Binder mutations against the toxin CcdB

The target is toxin CcdB from Sulfitobacter.

Target sequence: MSRFHVYQGRQGAGLFLDVQSDYLESYSTRMVVPLVSEHEFPRPASQLNPVIELRGQRYVALTHFMAAVPLASLGAAVGDLTNQSDEFTRALDLLFQGY

Starting binder sequence: SEKEEFERLYLQFIANDEEELANATDPEMKRLLQRTIAAAHRQLAKMMKGDDFTLDIKVLKAILN

This is the structural model for those sequences.
Amino acid sequence: MSRFHVYQGRQGAGLFLDVQSDYLESYSTRMVVPLVSEHEFPRPASQLNPVIELRGQRYVALTHFMAAVPLASLGAAVGDLTNQSDEFTRALDLLFQGY
Amino acid sequence: SEKEEFERLYLQFIANDEEELANATDPEMKRLLQRTIAAAHRQLAKMMKGDDFTLDIKVLKAILN
């Protein structure tokens, strides 16, 4: 598991962005943010809900649904979004500051 | 109602993080979970002021899967 990589959830649970620091790798859970298609969430808050592209499709990161999930619930790696790390770290800062 | 189902699912979502915090031994992981739980309580209060929980419930069920 690597930070800012995207994993497919098992049993059709959708896509999850890993936001956990790589220094915390040895735990039974990962801190993740769910991704939903842009069509399902058409009014994202500009800084809290970054829009990303994966395999030609646009998704919205639902930062306000950040959660610890079991590693067993995460499947194949399907993307690497480390080049957008600044957008994700800004969204997390906003979440933790209470805006 | 949808609002009641959303609230129940979101509180379960928080409770899962609280259980993980109770089992955590790494101080940095504890801090991350504490910040996440505090943020989740604030977000619940904000979201409870809304009136459309259809997507929220779908997302929570995916997380709690």

All structures and outcomes described here are computed predictions, not laboratory measurements.

1. The first candidate carries K58R in the binder's third helix, where Lys58 forms a salt bridge with the target's Glu40. Is it true, as a colleague might think, that it is predicted to bind more poorly than the starting design? No, it is predicted to bind more strongly, and it becomes the running best. Arg58 keeps the same salt bridge, so the contacts alone do not explain the gain.

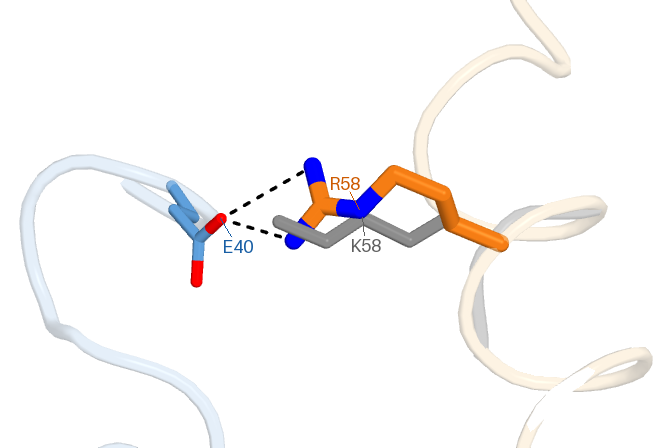
K58R beside target Glu40, with the old side chain in gray, the new one in orange and the target's residues in blue. The close-ups each come from a single predicted structure, whose polar contacts are dashed; the discussion ignores those that don't recur across predictions.

2. L60A shortens a third-helix leucine that rests against the target's Phe65. Is predicted binding tighter, looser or the same? Tighter, so L60A joins K58R in the running best. Ala60 only grazes Phe65, while binder Ile63 gains contact with target Pro34 and binder Phe13 leaves target Met66 and Ala67. A smaller side chain may let the helices settle differently around Phe65.

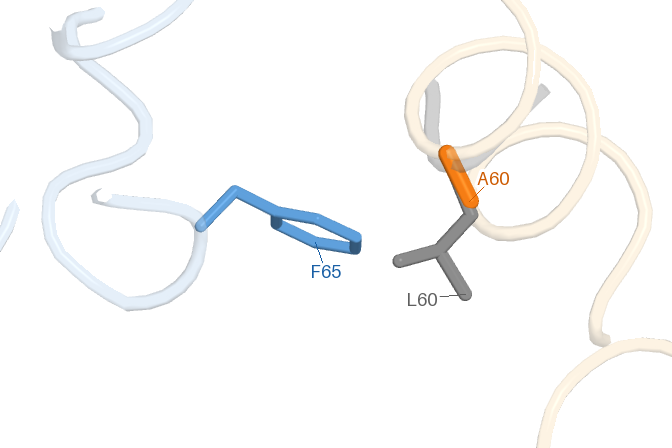
L60A beside target Phe65.

3. L32E and R42P both alter the second helix. Binder Leu32 lies against target Met31 and Phe96, while binder Arg42 hydrogen-bonds to the target backbone at Leu95 and Phe96 and touches Gly98. What does the pair do to predicted affinity? It lowers it sharply against the running best, and the binder can no longer be placed reliably. A charge in a greasy contact or a proline within a helix could each be responsible.

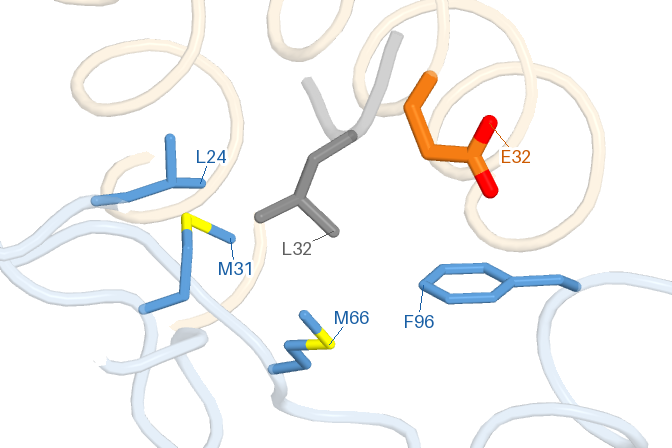
L32E, overlaid on the earlier design's pose, with target Leu24, Met31, Met66 and Phe96.

4. D17G removes a first-helix side chain that hydrogen-bonds to the backbone of target Ala68, and E28D shortens a second-helix residue that just brushes target Leu24. Would you agree with a colleague who expects poorer binding than the running best? The prediction agrees, by a wide margin. No dependable bound arrangement emerges. Glycine gives up the aspartate's chemistry and may loosen the helix, but its effect cannot be separated from that of E28D.

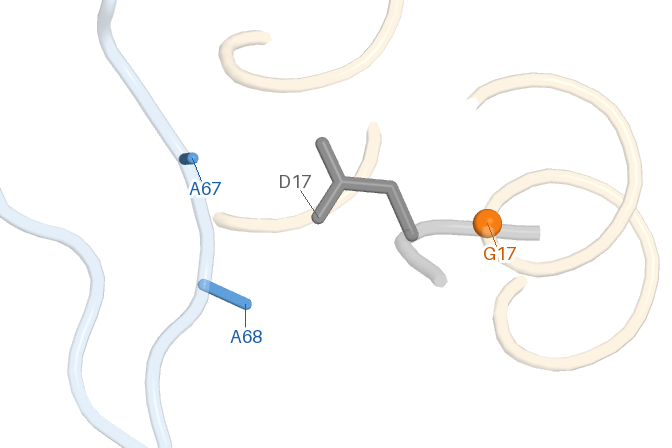
D17G, overlaid on the earlier design's pose, with target Ala67 and Ala68.

5. L33W enlarges a second-helix leucine that hardly reaches the target's Met31. What is your verdict: tighter, looser or unchanged? Much looser than the running best, in the prediction. Trp33 does pack against target Met31 and Ala68, but binder Asp17 loses its hydrogen bond to Ala68, and binder Glu20 and Met29 leave target Thr29 and Gln20, respectively. The large ring seems to make its contacts by displacing those of its neighbours.

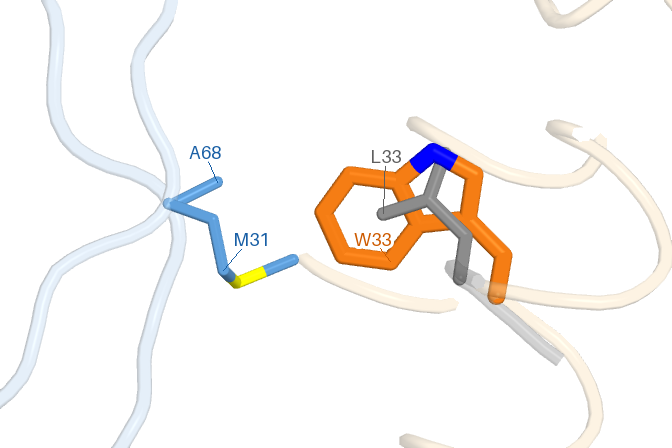
L33W beside target Met31 and Ala68.

6. D17I replaces the first-helix aspartate bonded to the backbone of target Ala68, while I63Q replaces a third-helix isoleucine lying against target Pro34 and Phe65. What happens to modelled affinity? It falls far below that of the running best, and the binder's position becomes uncertain. One mutation makes a polar contact greasy and the other does the reverse, so either could contribute.

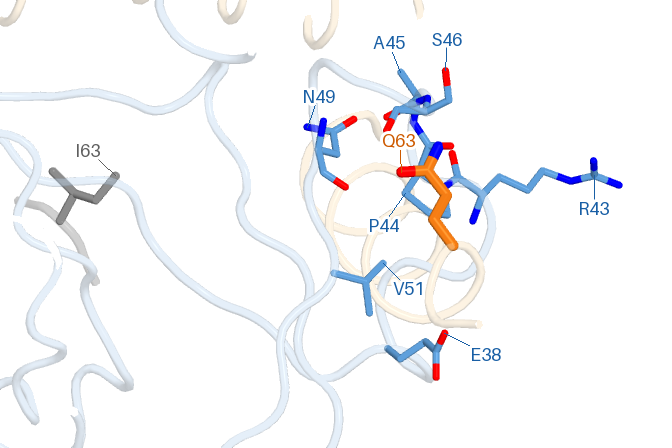
I63Q, overlaid on the earlier design's pose, with target residues including Glu38, Arg43, Pro44 and Asn49.

7. I63Q now comes alone, changing the isoleucine that meets target Pro34 and Phe65. Is a colleague justified in expecting weaker binding than the running best? Yes, predicted binding is weaker. Gln63 touches target Phe16 and Pro34 and hydrogen-bonds to the backbone of Phe65, but binder Met47 loses its hold on Phe65. Despite some new packing elsewhere, a polar bond apparently does not repay the nonpolar contact given up. The drop is smaller than in candidate 6, suggesting that D17I added harm there.

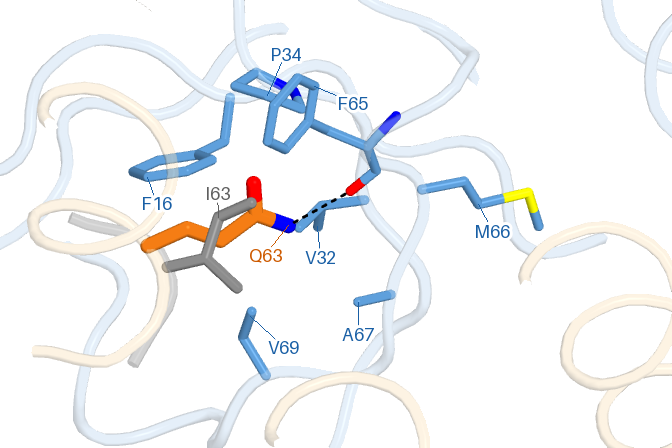
I63Q among target residues including Phe16, Pro34 and Phe65.

8. L55E and R58E change the third helix, where Leu55 leans on target Glu40 and Phe41 and Arg58 pairs with the charge of Glu40. Should binding be tighter, looser or the same? It is computed to be far looser than for the running best, with no trustworthy placement of the binder. Added negative charge near Glu40 and the loss of leucine's packing are plausible causes, though this pair cannot assign the blame.

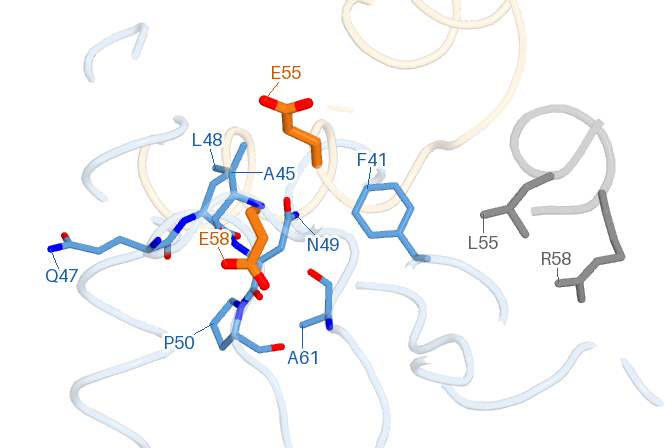
L55E and R58E, overlaid on the earlier design's pose, with target residues including Phe41, Leu48 and Ala61.

9. D17W puts tryptophan in place of the first-helix aspartate that bonds to the backbone of target Ala68. What does this do to predicted affinity? It lowers it greatly relative to the running best. Trp17 lies across target Met31, Ala67 and Ala68 without the hydrogen bond. The third helix gains some packing, but binder Glu20 leaves target Thr29, and binder Met29 leaves target Gln20 and Met31. The bulk probably disturbs the surrounding fit.

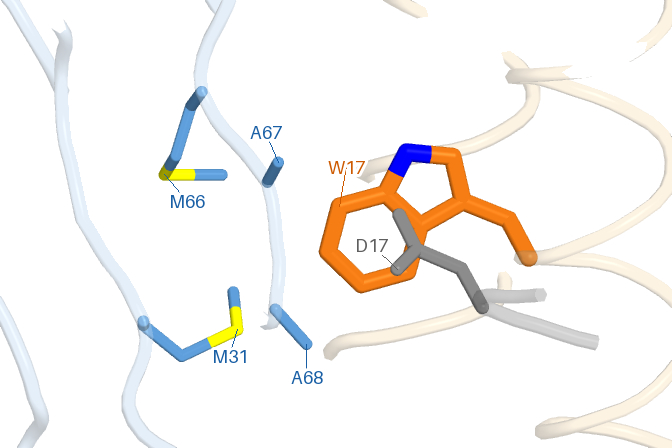
D17W beside target Met31, Met66, Ala67 and Ala68.

10. D17N turns the same aspartate, the partner of target Ala68, into a neutral amide of similar size. A colleague suspects poorer binding than the running best; what is your opinion? The prediction is indeed much poorer. Asn17 hydrogen-bonds to the target backbone at Met66 and Ala68, yet binder Glu20 shifts from target Thr29 to Ala68, binder Met29 leaves target Gln20, and binder Arg42 loses its bond to target Leu95. Hydrogen bonding alone seems insufficient, and aspartate's charge or exact geometry may matter.

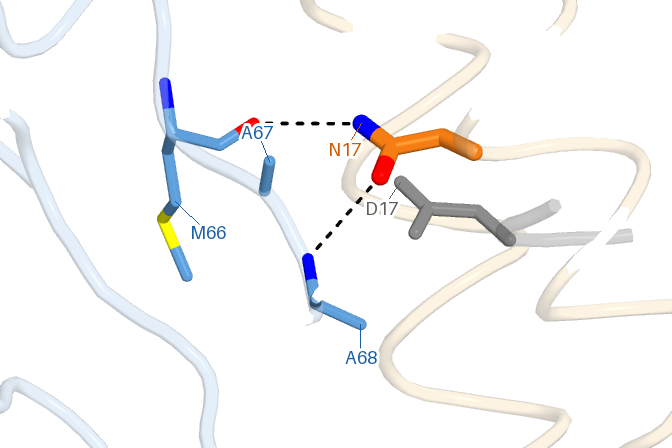
D17N beside target Met66, Ala67 and Ala68.

11. Q12E alters a first-helix residue with no lasting target contact, and K46I replaces a second-helix lysine that hydrogen-bonds to the backbone of target Tyr99. Tighter, looser or the same as the running best? Looser, as modelled. Neither new residue holds on to the target, although binder Ile63 picks up target Phe16. The lost bond at the end of the target chain is a likely cause, but Q12E could also contribute.

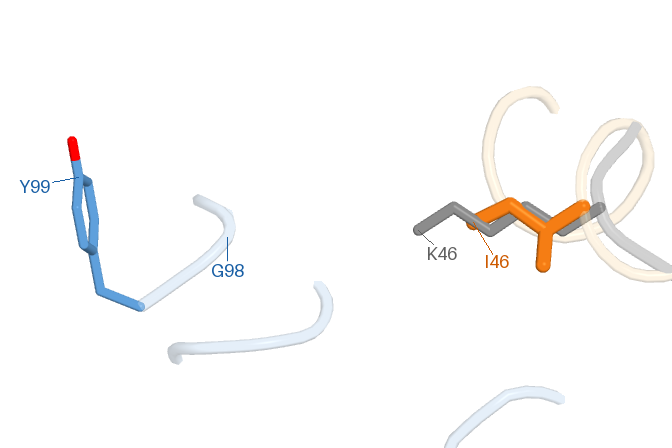
K46I beside target Gly98 and Tyr99.

12. A39V enlarges a second-helix alanine that sits against target Leu95. How does predicted affinity respond? It drops far below that of the running best. Val39 reaches both Leu95 and Phe96, and binder Thr36 gains target Met66, but binder Leu32 loses Phe96 and binder Met29 loses target Gln20 and Met31. The branched side chain may wedge the helix out of its close fit.

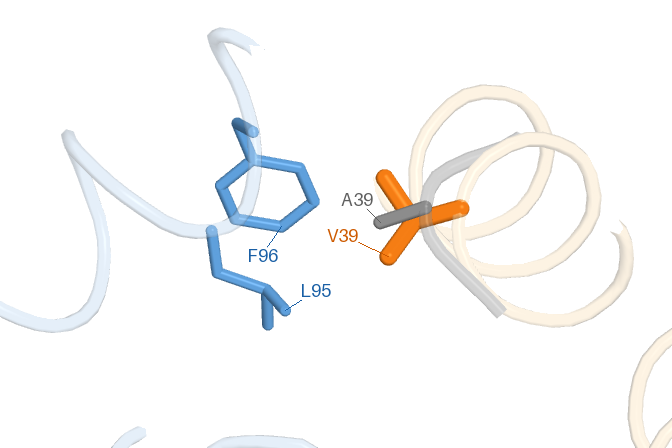
A39V beside target Leu95 and Phe96.

13. E19A trims a first-helix glutamate that makes no consistent contact with the target. Is it true, as a colleague supposes, that this binds more poorly than the running best? No, predicted binding is comparable, and the mutation is not carried forward. Ala19 also stays clear of the target, which probably explains the indifference.

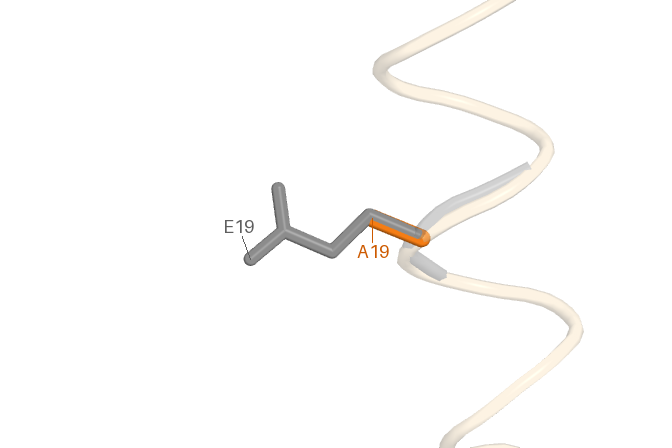
E19A, with no target residue near enough to be drawn.

14. N65W changes the binder's C-terminal loop residue, which hydrogen-bonds to the backbone of target Arg10. Would you call the result tighter, looser or the same? The prediction is far looser than the running best. Trp65 rests on target Pro70 instead, and binder Leu32 loses contact with target Phe96. The asparagine may act as a polar tether that a large ring cannot replace.

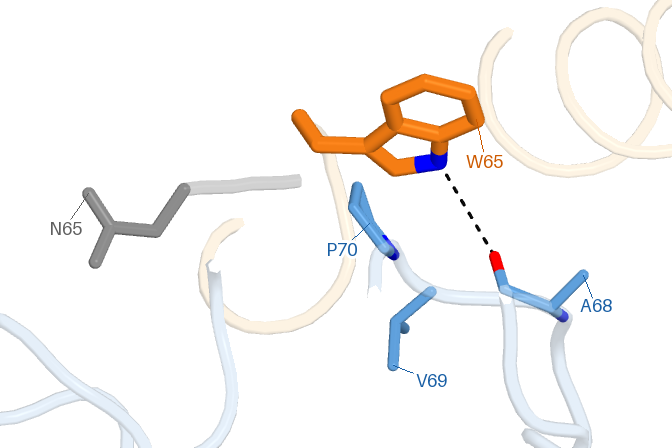
N65W, with the old binder overlaid on the new pose, near target Ala68, Val69 and Pro70.

15. F13I and N23K both lie in the first helix, where Phe13 packs against target Phe65 and Asn23 has no regular partner on the target. What do they do to predicted affinity? They raise it, and both join K58R and L60A in the running best. Ile13 only skims target Ala67 and Lys23 makes no lasting contact, but binder Leu33 and Thr36 now meet target Met31 and Met66, respectively. Less bulk at position 13 may let the second helix settle, though neither mutation can be credited alone.

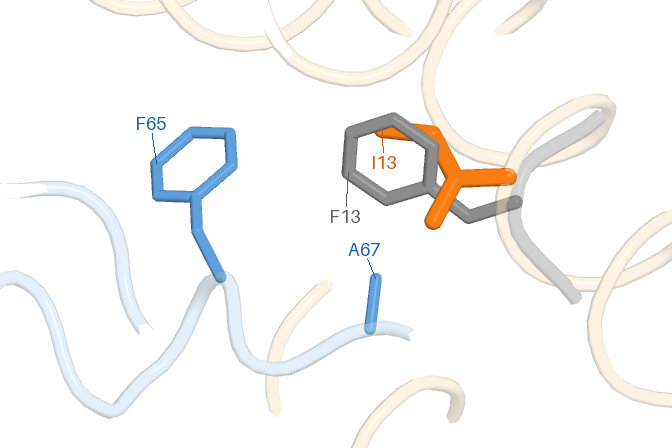
F13I beside target Phe65 and Ala67.

16. Q43M replaces a second-helix glutamine that touches target His64 and Leu95 and hydrogen-bonds to the backbone of Tyr99. Would you side with a colleague who expects weaker binding than the running best? The prediction does not: binding is comparable, and Gln43 stays. Met43 packs against the same target residues, so nonpolar contact may make up for the missing hydrogen bond.

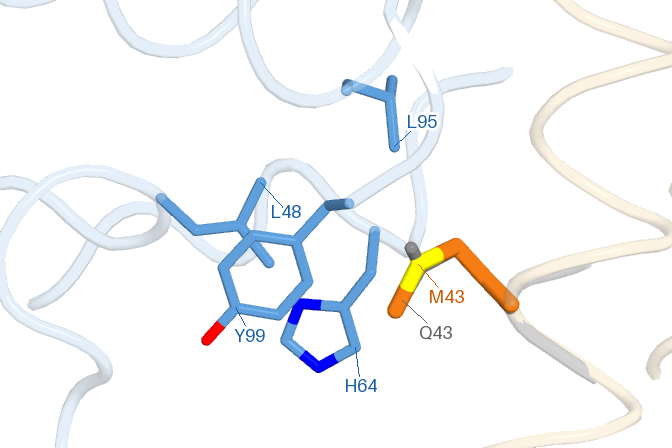
Q43M among target Leu48, His64, Leu95 and Tyr99.

17. R58E reverses the charge of the third-helix arginine that forms a salt bridge with target Glu40. Is modelled binding tighter, looser or the same? About the same, so the running best keeps Arg58. Glu58 sits near the like charge of Glu40 at little apparent cost, perhaps because water screens the pair. This points to L55E, alone or in combination, as the trouble in candidate 8, although the binder has changed since then.

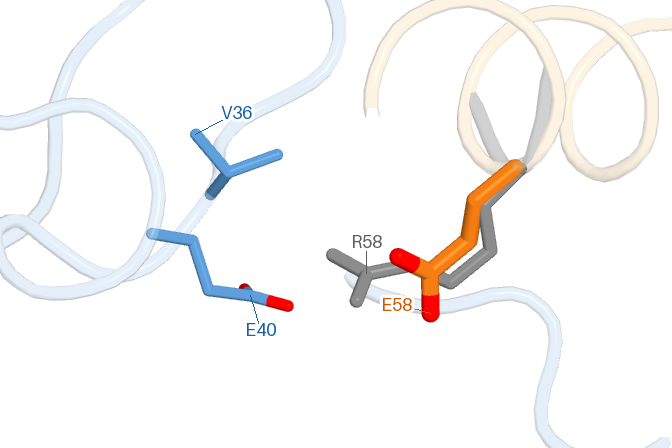
R58E beside target Val36 and Glu40.

18. V59I and I63W enlarge neighbours on the third helix. Val59 touches target Pro34, Leu62 and Phe65, and Ile63 shares Pro34 and Phe65. What is the effect on predicted affinity? A steep fall from the running best. Trp63 spreads over target Phe16, Val32, Pro34, Ala67 and Val69, but Ile59 loses Pro34, binder Asp56 leaves Phe65, and binder Asn65 loses its bond to target Arg10. Together, the larger side chains probably push the helix out of position.

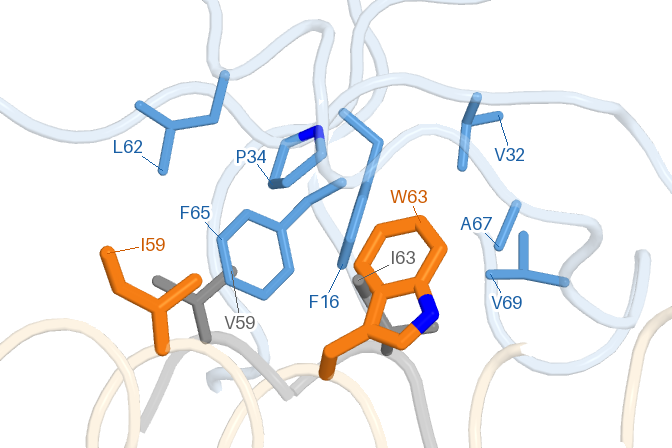
V59I and I63W among target residues including Phe16, Pro34, Leu62 and Phe65.

The best design overall is candidate 15, which carries F13I, N23K, K58R and L60A. It is predicted to bind far better than the starting design, and its interface is modelled with confidence.

Final binder sequence: SEKEEFERLYLQIIANDEEELAKATDPEMKRLLQRTIAAAHRQLAKMMKGDDFTLDIRVAKAILN

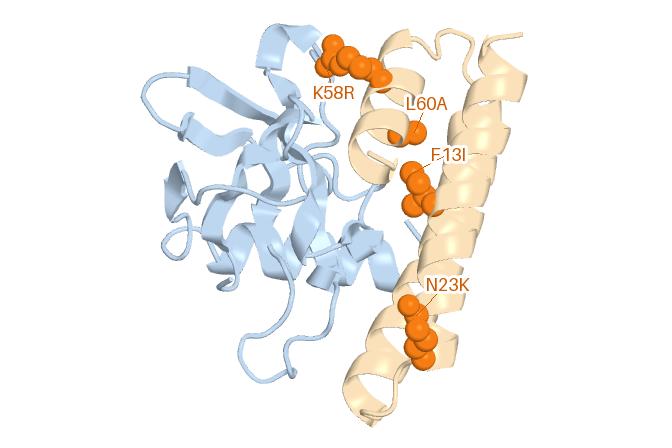
The whole final complex, with the target in pale blue, the binder in pale orange and the side chains that differ from the start as orange spheres.

For this target, the predictions favor closely fitted, largely nonpolar packing. Binder Phe6, Tyr10, Met47, Val59 and Ile63 gather around target Phe65, with Val59 and Ile63 also covering Pro34, and binder Leu55 meets target Phe41. Binder Met29, Leu32, Leu33 and Thr36 surround target Met31. Alanine is favored over valine at binder position 39, against target Leu95, and over leucine at position 60. Isoleucine at 13 is favored in company with lysine at 23.

The predictions also favor polar side chains that reach the target's backbone. The clearest case is binder Asp17 at target Ala68, where even asparagine is no substitute, followed by binder Asn65 at target Arg10. Binder Arg42 and Lys46 hold the target's C-terminal stretch, though both are changed only in pairs. Binder positions 19, 43 and 58 look more tolerant, accepting alanine, methionine and glutamate, respectively.

The main thing to avoid is added bulk at the interface: tryptophan at binder position 17, 33 or 65, valine at 39, or larger residues at 59 and 63 together. Glutamine at 63 is also disfavored, and paired mutations counsel caution with glutamate at 32 or 55 and with proline or glycine inside a helix. In these models, a side chain that gains contacts of its own often costs the binder others, so the fit of the whole interface is what to judge.